The target is a type II toxin-antitoxin system RelE/ParE family toxin from Rhodobacterales.

Target sequence: MPHLRLTRAARTDLREIYAYTYVEWGEQQADSYLDGLEQAMDRVAKGSATIRPLQSKHPNMLKLKQGRHLIVLRETGDDQILVVRVLHERMDIDAHLGGQ

Starting antibody Fv, numbered sequentially along each chain: VH: DVQLQESGPSLVKPSQTLSLTCSVTGDSVSSNDWSWIRKFPGNRLEYMGYVYRYLYDFYNPSLKSRISITRDTSKNQYYLDLNSVTTEDTATYYCANRYLSYWGQGTLVTVSA VL: DIVLTQSPATLSVTPGNSVSLSCRASQSIGIFAHWYQQKSHESPRLLIKFPSNLHSGIPSRFSGSGSGTDFTLSINSVETEDFGMYFCQQDASDPYTFGGGTKLEIK

Predicted structure:
Amino acid sequence: MPHLRLTRAARTDLREIYAYTYVEWGEQQADSYLDGLEQAMDRVAKGSATIRPLQSKHPNMLKLKQGRHLIVLRETGDDQILVVRVLHERMDIDAHLGGQ
Amino acid sequence: DVQLQESGPSLVKPSQTLSLTCSVTGDSVSSNDWSWIRKFPGNRLEYMGYVYRYLYDFYNPSLKSRISITRDTSKNQYYLDLNSVTTEDTATYYCANRYLSYWGQGTLVTVSA
Amino acid sequence: DIVLTQSPATLSVTPGNSVSLSCRASQSIGIFAHWYQQKSHESPRLLIKFPSNLHSGIPSRFSGSGSGTDFTLSINSVETEDFGMYFCQQDASDPYTFGGGTKLEIK
Repeated sequence: MPHLRLTRAARTDLREIYAYTYVEWGEQQADSYLDGLEQAMDRVAKGSATIRPLQSKHPNMLKLKQGRHLIVLRETGDDQILVVRVLHERMDIDAHLGGQ
Repeated sequence: DVQLQESGPSLVKPSQTLSLTCSVTGDSVSSNDWSWIRKFPGNRLEYMGYVYRYLYDFYNPSLKSRISITRDTSKNQYYLDLNSVTTEDTATYYCANRYLSYWGQGTLVTVSA
Repeated sequence: DIVLTQSPATLSVTPGNSVSLSCRASQSIGIFAHWYQQKSHESPRLLIKFPSNLHSGIPSRFSGSGSGTDFTLSINSVETEDFGMYFCQQDASDPYTFGGGTKLEIK
């Protein structure tokens, strides 16, 4: 049973990343890149990823960089991890974390 | 070079469980994410759900209480189980990859007394 | 659920002529629209992934356009092998949904 869940916003982020990569670089690159992001999330769920505190207005946020994107996470108790967003490394993190 | 082949019964009685197999060749079932789709008489397609490598599976809410999608890596197969079928579940059933870029040939399942 | 409405339901065309098929979404789906062809006795075949990206191996006479709620599949100089059903599909929101299809038939 995986201990990791995604918000609706994080699922939308992944769909948008896939679409962008597909349009710019084609199906093979899009499949490979998204696979890398999801493998990184799996490593977090298994406790084998290095995650770091995120400097933001929102307390208790964590980050993991994969490729050009930042996987933004929060621990929610009961061994649960919530992927809040998946944002391009150049995005304004606080602008995108409202209400998460 | 990835091929998907559906197999299972062509006739199922109402109230029974419809169980289908998708055999995968040219790829490992554990290396990808996999979907089931069905086509009703009259050309209406319905996305049923997927089994996912890293996260919880997705099932169409219209089927949520009746549907299960599972995999068996030792046989390189994944499965559809649809409980408590009615004649309205008569359709051609397709397996496909997560992104619907390649599909199996489809198998017609008739639900009839 | 997001409803995709395809029009016309049936389109009769003489080979060599060009056609356009419409898909309209009940709410914005951005660029998350895709097109499939299904010929008699065959499984669906991906033609266009996202509004305008021709899938590998699909003839260049197929093209697509649109964003938001309105999408178009165009076939320049229809060939006899093009007759069959055409479906649009969205994956912007769960559950993924398909349009009701357009039947392309010989005039």

All structures and effects on binding described here come from computation, and none has been measured.

Mutant 1 combines heavy-chain R53E and Y99T with light-chain F32D and H55M. In the starting design, heavy-chain R53 forms a salt bridge with target D35, and Y99 lies against target Y18 and L34. Light-chain F32 covers target R15, E16 and A19, while H55 grazes target Y22 and E27. The predicted effect is strongly negative. No reliable pose emerges, so the new contacts are unknown. Acidic side chains facing target D35 and E16 could plausibly be repelled.

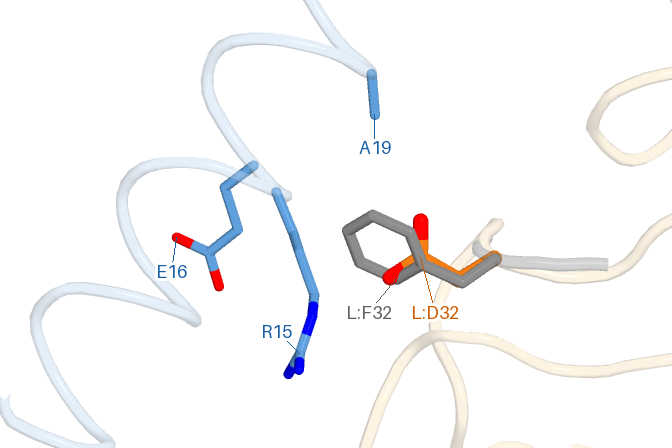
Light-chain F32D beside target R15, E16 and A19, with the old side chain in gray, the new one in orange and target residues in blue. The close-ups each come from a single predicted structure, whose polar contacts are dashed; some don't hold up in repeat predictions, and the text doesn't count them.

Mutant 2, also made from the starting design, carries heavy-chain L55I and Y99H and light-chain H55Y. The original residues respectively contact target L6, rest on Y18 and L34, and skim Y22 and E27. Here the predicted effect is positive, making this the best design so far. Light-chain Y55 lies against target E27 and hydrogen-bonds to it. Heavy-chain I55 meets target M41, H99 retains Y18, and heavy-chain Y56 leaves target R5. The longer reach of tyrosine toward the carboxylate may explain the gain, although no mutation is tested alone.

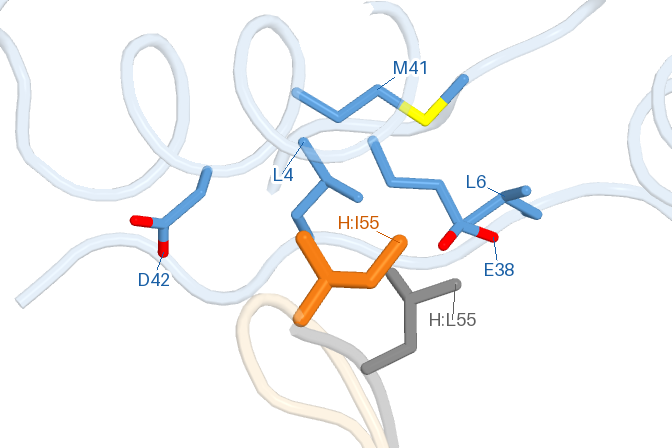
Heavy-chain L55I with target L4, L6, E38, M41 and D42.

Mutant 3 adds heavy-chain Y52L, Y54D, I55L and R98Q to mutant 2. Beforehand, Y52 rests on target E38, I55 contacts M41, and R98 pairs with E38. Y54 hydrogen-bonds to target D35 and Q39 and also lies along E38 and D42. The predicted effect is positive, and mutant 3 becomes the best design so far. The restored heavy-chain L55 nestles among target L6, E38 and M41 and makes a backbone-to-backbone hydrogen bond with L6. Heavy-chain L52 meets target R11, while D54 and Q98 make only marginal contact. The unchanged heavy-chain Y50 now lies against target R11 and hydrogen-bonds to R11 and R15. Removing two bulky rings may let CDR-H2 settle against the target's strand and arginines, outweighing the lost salt bridge.

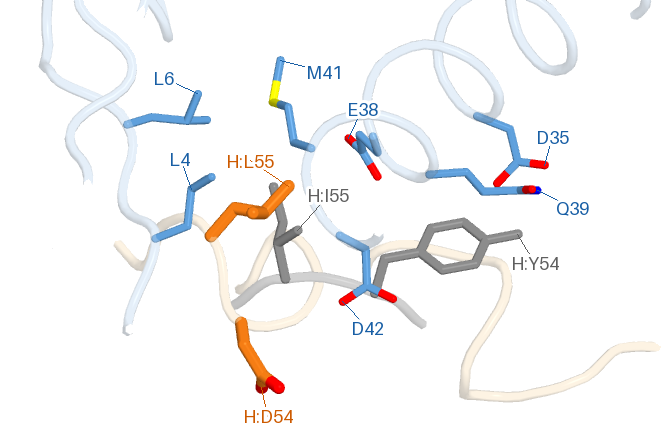
Heavy-chain I55L and Y54D with target L4, L6, D35, E38, Q39, M41 and D42.

Mutant 4 introduces heavy-chain S31R, Y50D and S101G and light-chain D94I into mutant 3. Heavy-chain Y50 engages target R11 and R15, the serines only brush target D35 and E27, and light-chain D94 forms a salt bridge with R15. The predicted effect is negative. Heavy-chain D50 and G101 make no lasting contact, R31 remains peripheral, and light-chain I94 meets target R8. Despite new salt bridges elsewhere, target R15 loses partners in both chains. Aspartate at heavy-chain 50 has a suitable charge but is probably too short to replace tyrosine.

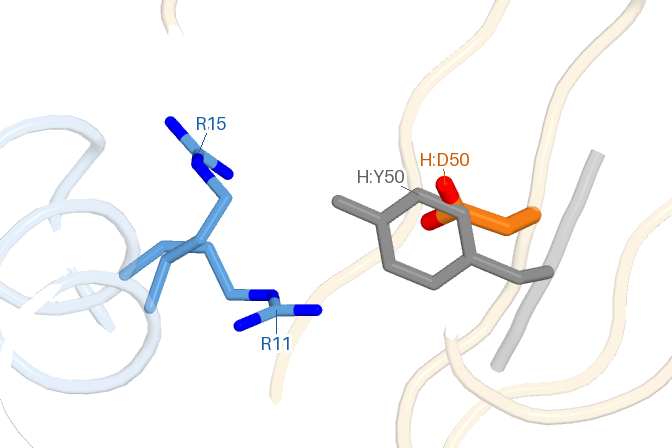
Heavy-chain Y50D with target R11 and R15.

In mutant 5, mutant 3 receives heavy-chain L55R and H99I and light-chain F50I and Y96F. Heavy-chain L55 sits among target L6, E38 and M41, and H99 against Y18. Light-chain F50 spans target A19, Y22 and V23, and Y96 hydrogen-bonds to target R11 and R15. A strongly negative effect is predicted. The pose shifts, and heavy-chain R55 pairs with target E38 and D42, while heavy-chain R53 loses D35. Heavy-chain I99 disengages, light-chain I50 keeps only target Y22, and F96 touches R15 without a hydroxyl to bond with. The new charge pairs apparently cannot offset the lost packing and hydrogen bonds.

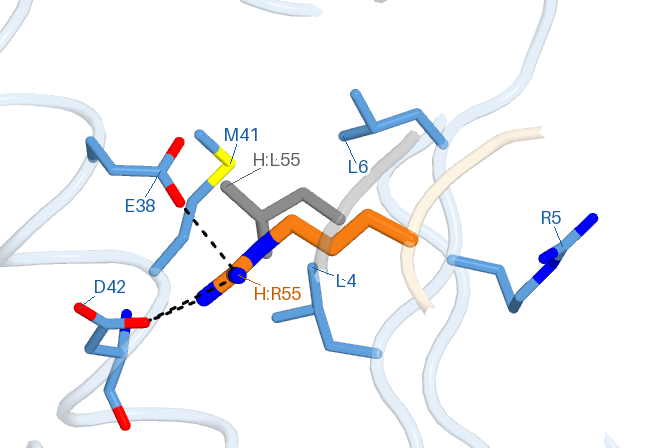
Heavy-chain L55R with target L4, R5, L6, E38, M41 and D42.

Mutant 6 brings together heavy-chain R53G and light-chain F32Y, F50W and Y96F. In mutant 3, heavy-chain R53 bridges target D35 and E38, the two light-chain phenylalanines cover the helix from target R15 to V23, and Y96 bonds to R11 and R15. The predicted effect is again strongly negative. The complex cannot be modelled with confidence. Glycine and phenylalanine remove polar anchors, and the enlarged rings may crowd the helix, but their shares cannot be separated.

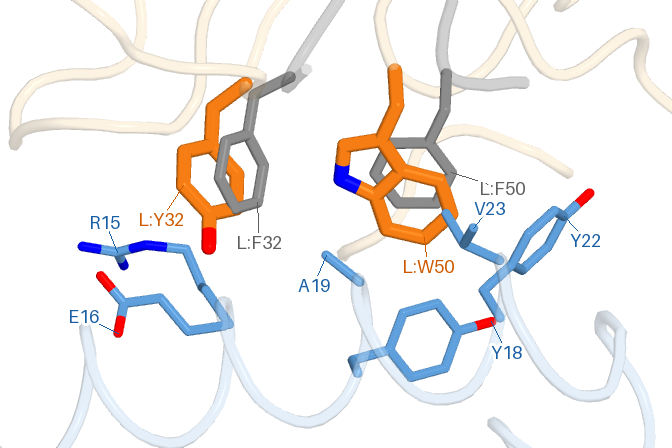
Light-chain F50W and F32Y with target R15, E16, Y18, A19, Y22 and V23.

Mutant 7 consists of heavy-chain L52R and light-chain F32Y, F50Y and D94Q. In the best design so far, heavy-chain L52 contacts target R11. Light-chain F32 and F50 flank target A19, and D94 pairs with R15. Together, the mutations have a large negative predicted effect. Heavy-chain R52 turns to form a salt bridge with target E38, and heavy-chain Y50 loses both target arginines. Light-chain Y32 retains only target R15, Y50 gives up V23, and Q94 disengages. The added hydroxyls find no partners, suggesting that plain phenyl rings suit this helix face better.

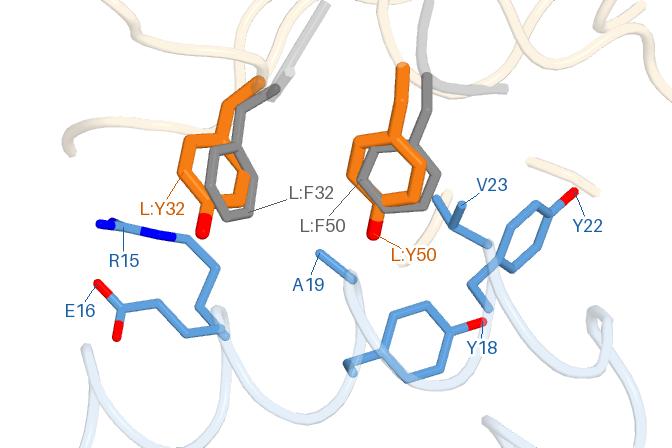
Light-chain F50Y and F32Y with target R15, E16, Y18, A19, Y22 and V23.

Mutant 8 applies heavy-chain D33S and D54S and light-chain A92L and Y96L to mutant 3. Heavy-chain D33 lies near the like-charged target E38, and D54 grazes L4 and R5. Light-chain A92 brushes target R15, whereas Y96 hydrogen-bonds to R11 and R15. The predicted effect proves negative. Heavy-chain S33 makes no contact, S54 bonds to target D42, and the backbone of light-chain L92 bonds to R15. However, light-chain L96 scarcely reaches R15, and heavy-chain Y50 detaches. Losing both tyrosines from the target arginines probably costs more than relieving the repulsion gains.

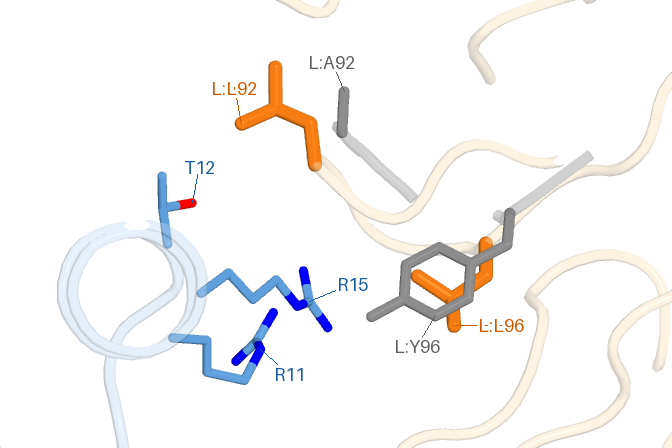
Light-chain Y96L and A92L with target R11, T12 and R15.

Mutant 9 has heavy-chain R53Q, D54N, L55G and S101T. In mutant 3, R53 pairs with target D35 and E38, L55 holds L6, E38 and M41, and D54 and S101 sit at the margins. For this combination the predicted effect is negative. Heavy-chain Q53 still hydrogen-bonds to target D35, N54 meets E38 and M41, and T101 stays marginal. Heavy-chain G55 makes no stable contact, and D57 loses its salt bridge to target R5. The likely costs are a neutral residue facing the acidic patch and a loosened hold on the strand.

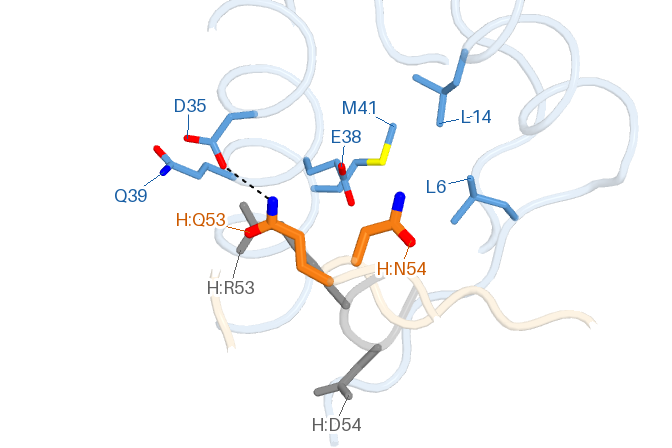
Heavy-chain R53Q and D54N with target L6, L14, D35, E38, Q39 and M41.

Mutant 10 makes the mutations heavy-chain S31K and D57R and light-chain S93D. The serines lightly touch target D35 and R15, respectively, and heavy-chain D57 pairs with target R5. The predicted effect is neutral, and mutant 3 remains the best design so far. Light-chain D93 gains a salt bridge with target R8, and heavy-chain R53 gains one with D42. Meanwhile, heavy-chain K31 stays peripheral, R57 disengages, and L55 releases target L6. The gains and losses seem to cancel.

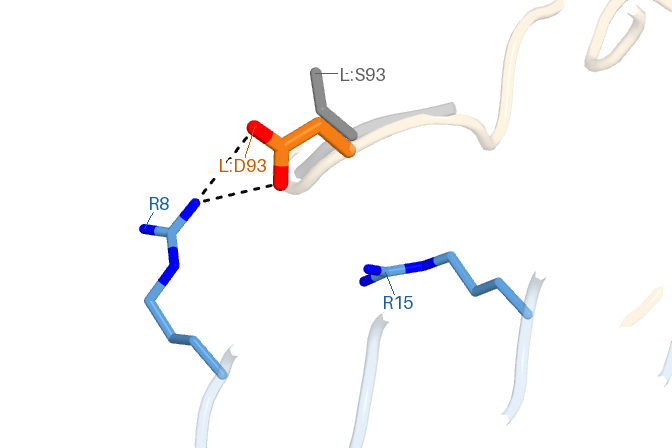
Light-chain S93D with target R8 and R15.

Mutant 11 joins heavy-chain R53N and H99Y with light-chain D91Y. In mutant 3, heavy-chain R53 bridges target D35 and E38, H99 contacts Y18, and light-chain D91 makes a backbone hydrogen bond to target R15. The predicted effect is sharply negative. Heavy-chain N53 hardly reaches target E38, and L55 slips from E38 and M41 toward L4. Heavy-chain Y99 keeps target Y18, while light-chain Y91 rests on R15 without the hydrogen bond. Asparagine is presumably too short, as well as uncharged, to hold the acidic helix.

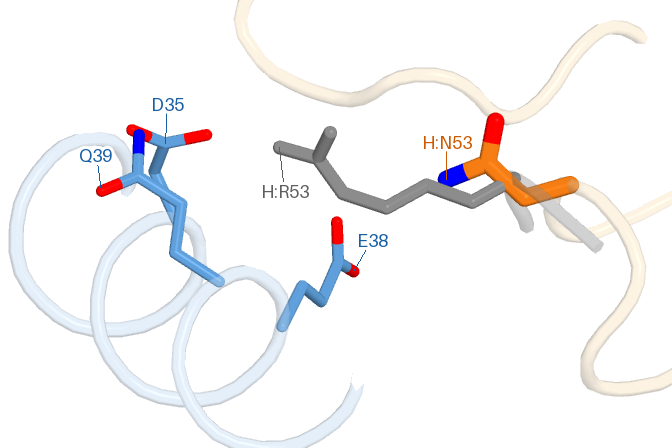
Heavy-chain R53N with target D35, E38 and Q39.

Mutant 12 carries heavy-chain D33S and D54G and light-chain F32Y. In the best design so far, heavy-chain D33 neighbors target E38 and D54 skims L4 and R5, while light-chain F32 covers R15, E16 and A19. The prediction is a strongly negative effect. Heavy-chain S33 and G54 make little or no contact, light-chain Y32 loses target E16, and heavy-chain Y50 leaves R11 and R15. These local changes do not fully explain the size of the drop, though every mutant replacing light-chain F32 fares very poorly.

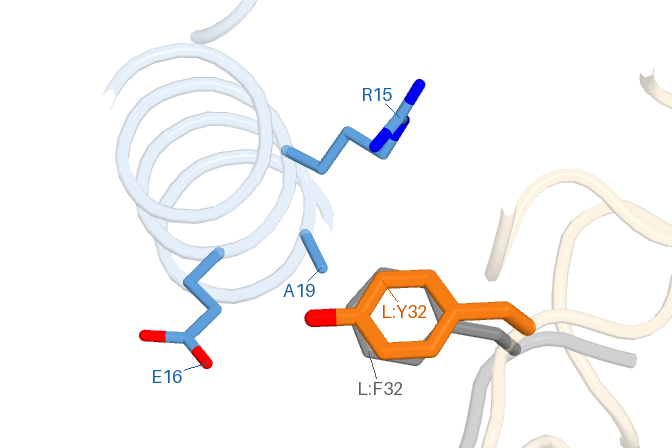
Light-chain F32Y with target R15, E16 and A19.

Mutant 13 alters mutant 3 by heavy-chain Y50L and light-chain Y55F and D94A. The original side chains respectively hydrogen-bond to target R11 and R15, hydrogen-bond to E27, and pair with R15. Their replacement has a negative predicted effect. Heavy-chain L50 and light-chain A94 lose contact, and light-chain F55 touches target E27 without bonding. Heavy-chain L55 also leaves target L6. Nonpolar side chains appear to be poor partners for these charged target residues.

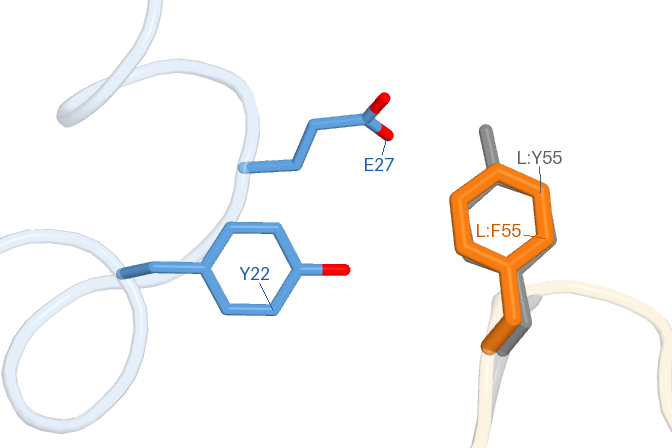
Light-chain Y55F with target Y22 and E27.

Mutant 14 combines heavy-chain D33S and Y56N with light-chain I31L. In mutant 3, heavy-chain D33 is near target E38, Y56 lies against L6 and R11, and light-chain I31 grazes target A19 and V23. The predicted effect is negative. Heavy-chain N56 keeps only target L6, S33 makes no contact, and light-chain L31 remains marginal. As in each mutant containing D33S, heavy-chain Y50 loses target R11 and R15. The aspartate may therefore help organize that region despite its unfavorable neighbor.

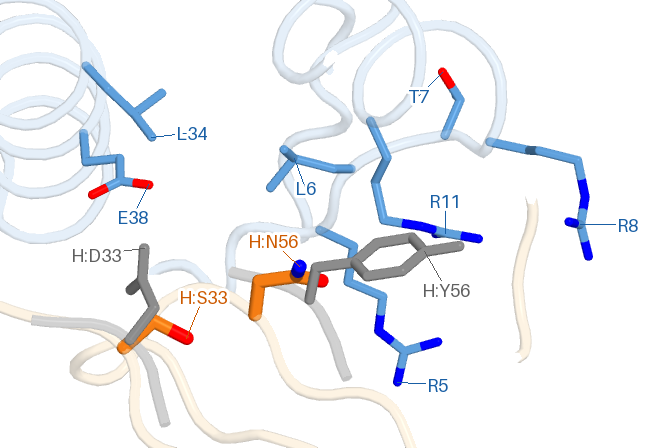
Heavy-chain Y56N and D33S with target R5, L6, T7, R8, R11, L34 and E38.

Mutant 15 contains heavy-chain L55R and Y56W and light-chain I31L and N53D. In mutant 3, the heavy-chain pair covers target L6, R11, E38 and M41, while the light-chain pair skirts A19, Y22 and V23. Overall, the predicted effect is negative. Heavy-chain W56 occupies target L4, L6 and M41 and bonds to the L4 backbone, while R55 reaches D42 and A45. Light-chain D53 meets target Y22, and L31 disengages. The rearrangement probably costs more than it adds, since heavy-chain Y50 loses its bond to target R15, L52 leaves R11, and D57 leaves R5.

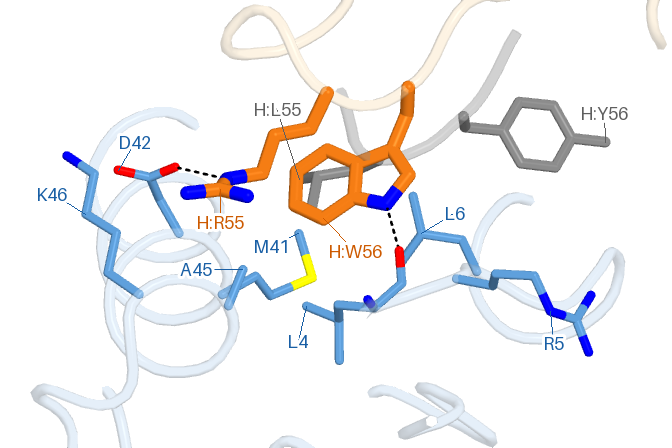
Heavy-chain Y56W and L55R with target L4, R5, L6, M41, D42, A45 and K46.

The best design overall is mutant 3, whose interface is predicted with confidence. It differs from the start by heavy-chain Y52L, Y54D, R98Q and Y99H and light-chain H55Y.

Final sequence: VH: DVQLQESGPSLVKPSQTLSLTCSVTGDSVSSNDWSWIRKFPGNRLEYMGYVLRDLYDFYNPSLKSRISITRDTSKNQYYLDLNSVTTEDTATYYCANQHLSYWGQGTLVTVSA VL: DIVLTQSPATLSVTPGNSVSLSCRASQSIGIFAHWYQQKSHESPRLLIKFPSNLYSGIPSRFSGSGSGTDFTLSINSVETEDFGMYFCQQDASDPYTFGGGTKLEIK

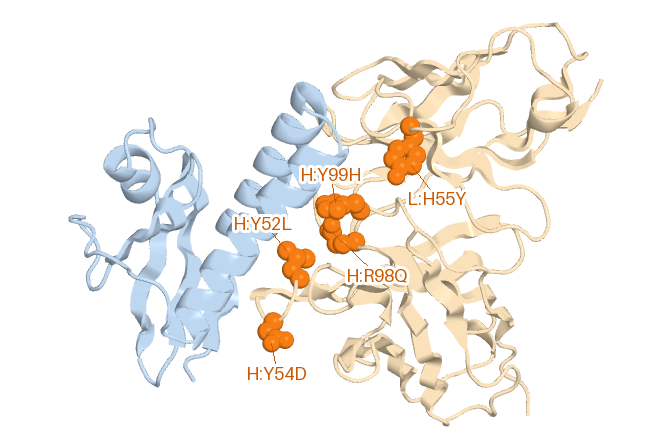
The final complex, with the target in pale blue, the binder in pale orange and side chains that differ from the start as orange spheres.

Although mutations are only tested in groups, the predictions favor a binder that surrounds target R11 and R15 with tyrosines at heavy-chain 50 and light-chain 96 and aspartates at light-chain 91 and 94. They favor arginine at heavy-chain 53 for target D35 and E38, and leucine at heavy-chain 55 for L6 and M41, supported by heavy-chain L52 and Y56. Along the helix from target R15 to V23, they prefer phenylalanines at light-chain 32 and 50, with heavy-chain H99 against target Y18 and light-chain Y55 bonding to E27. The changes to avoid are enlarging or shrinking those phenylalanines, removing the tyrosine hydroxyls or the charge at heavy-chain 53, and replacing heavy-chain D33 with serine. New salt bridges bring no predicted benefit when they come at the expense of these contacts.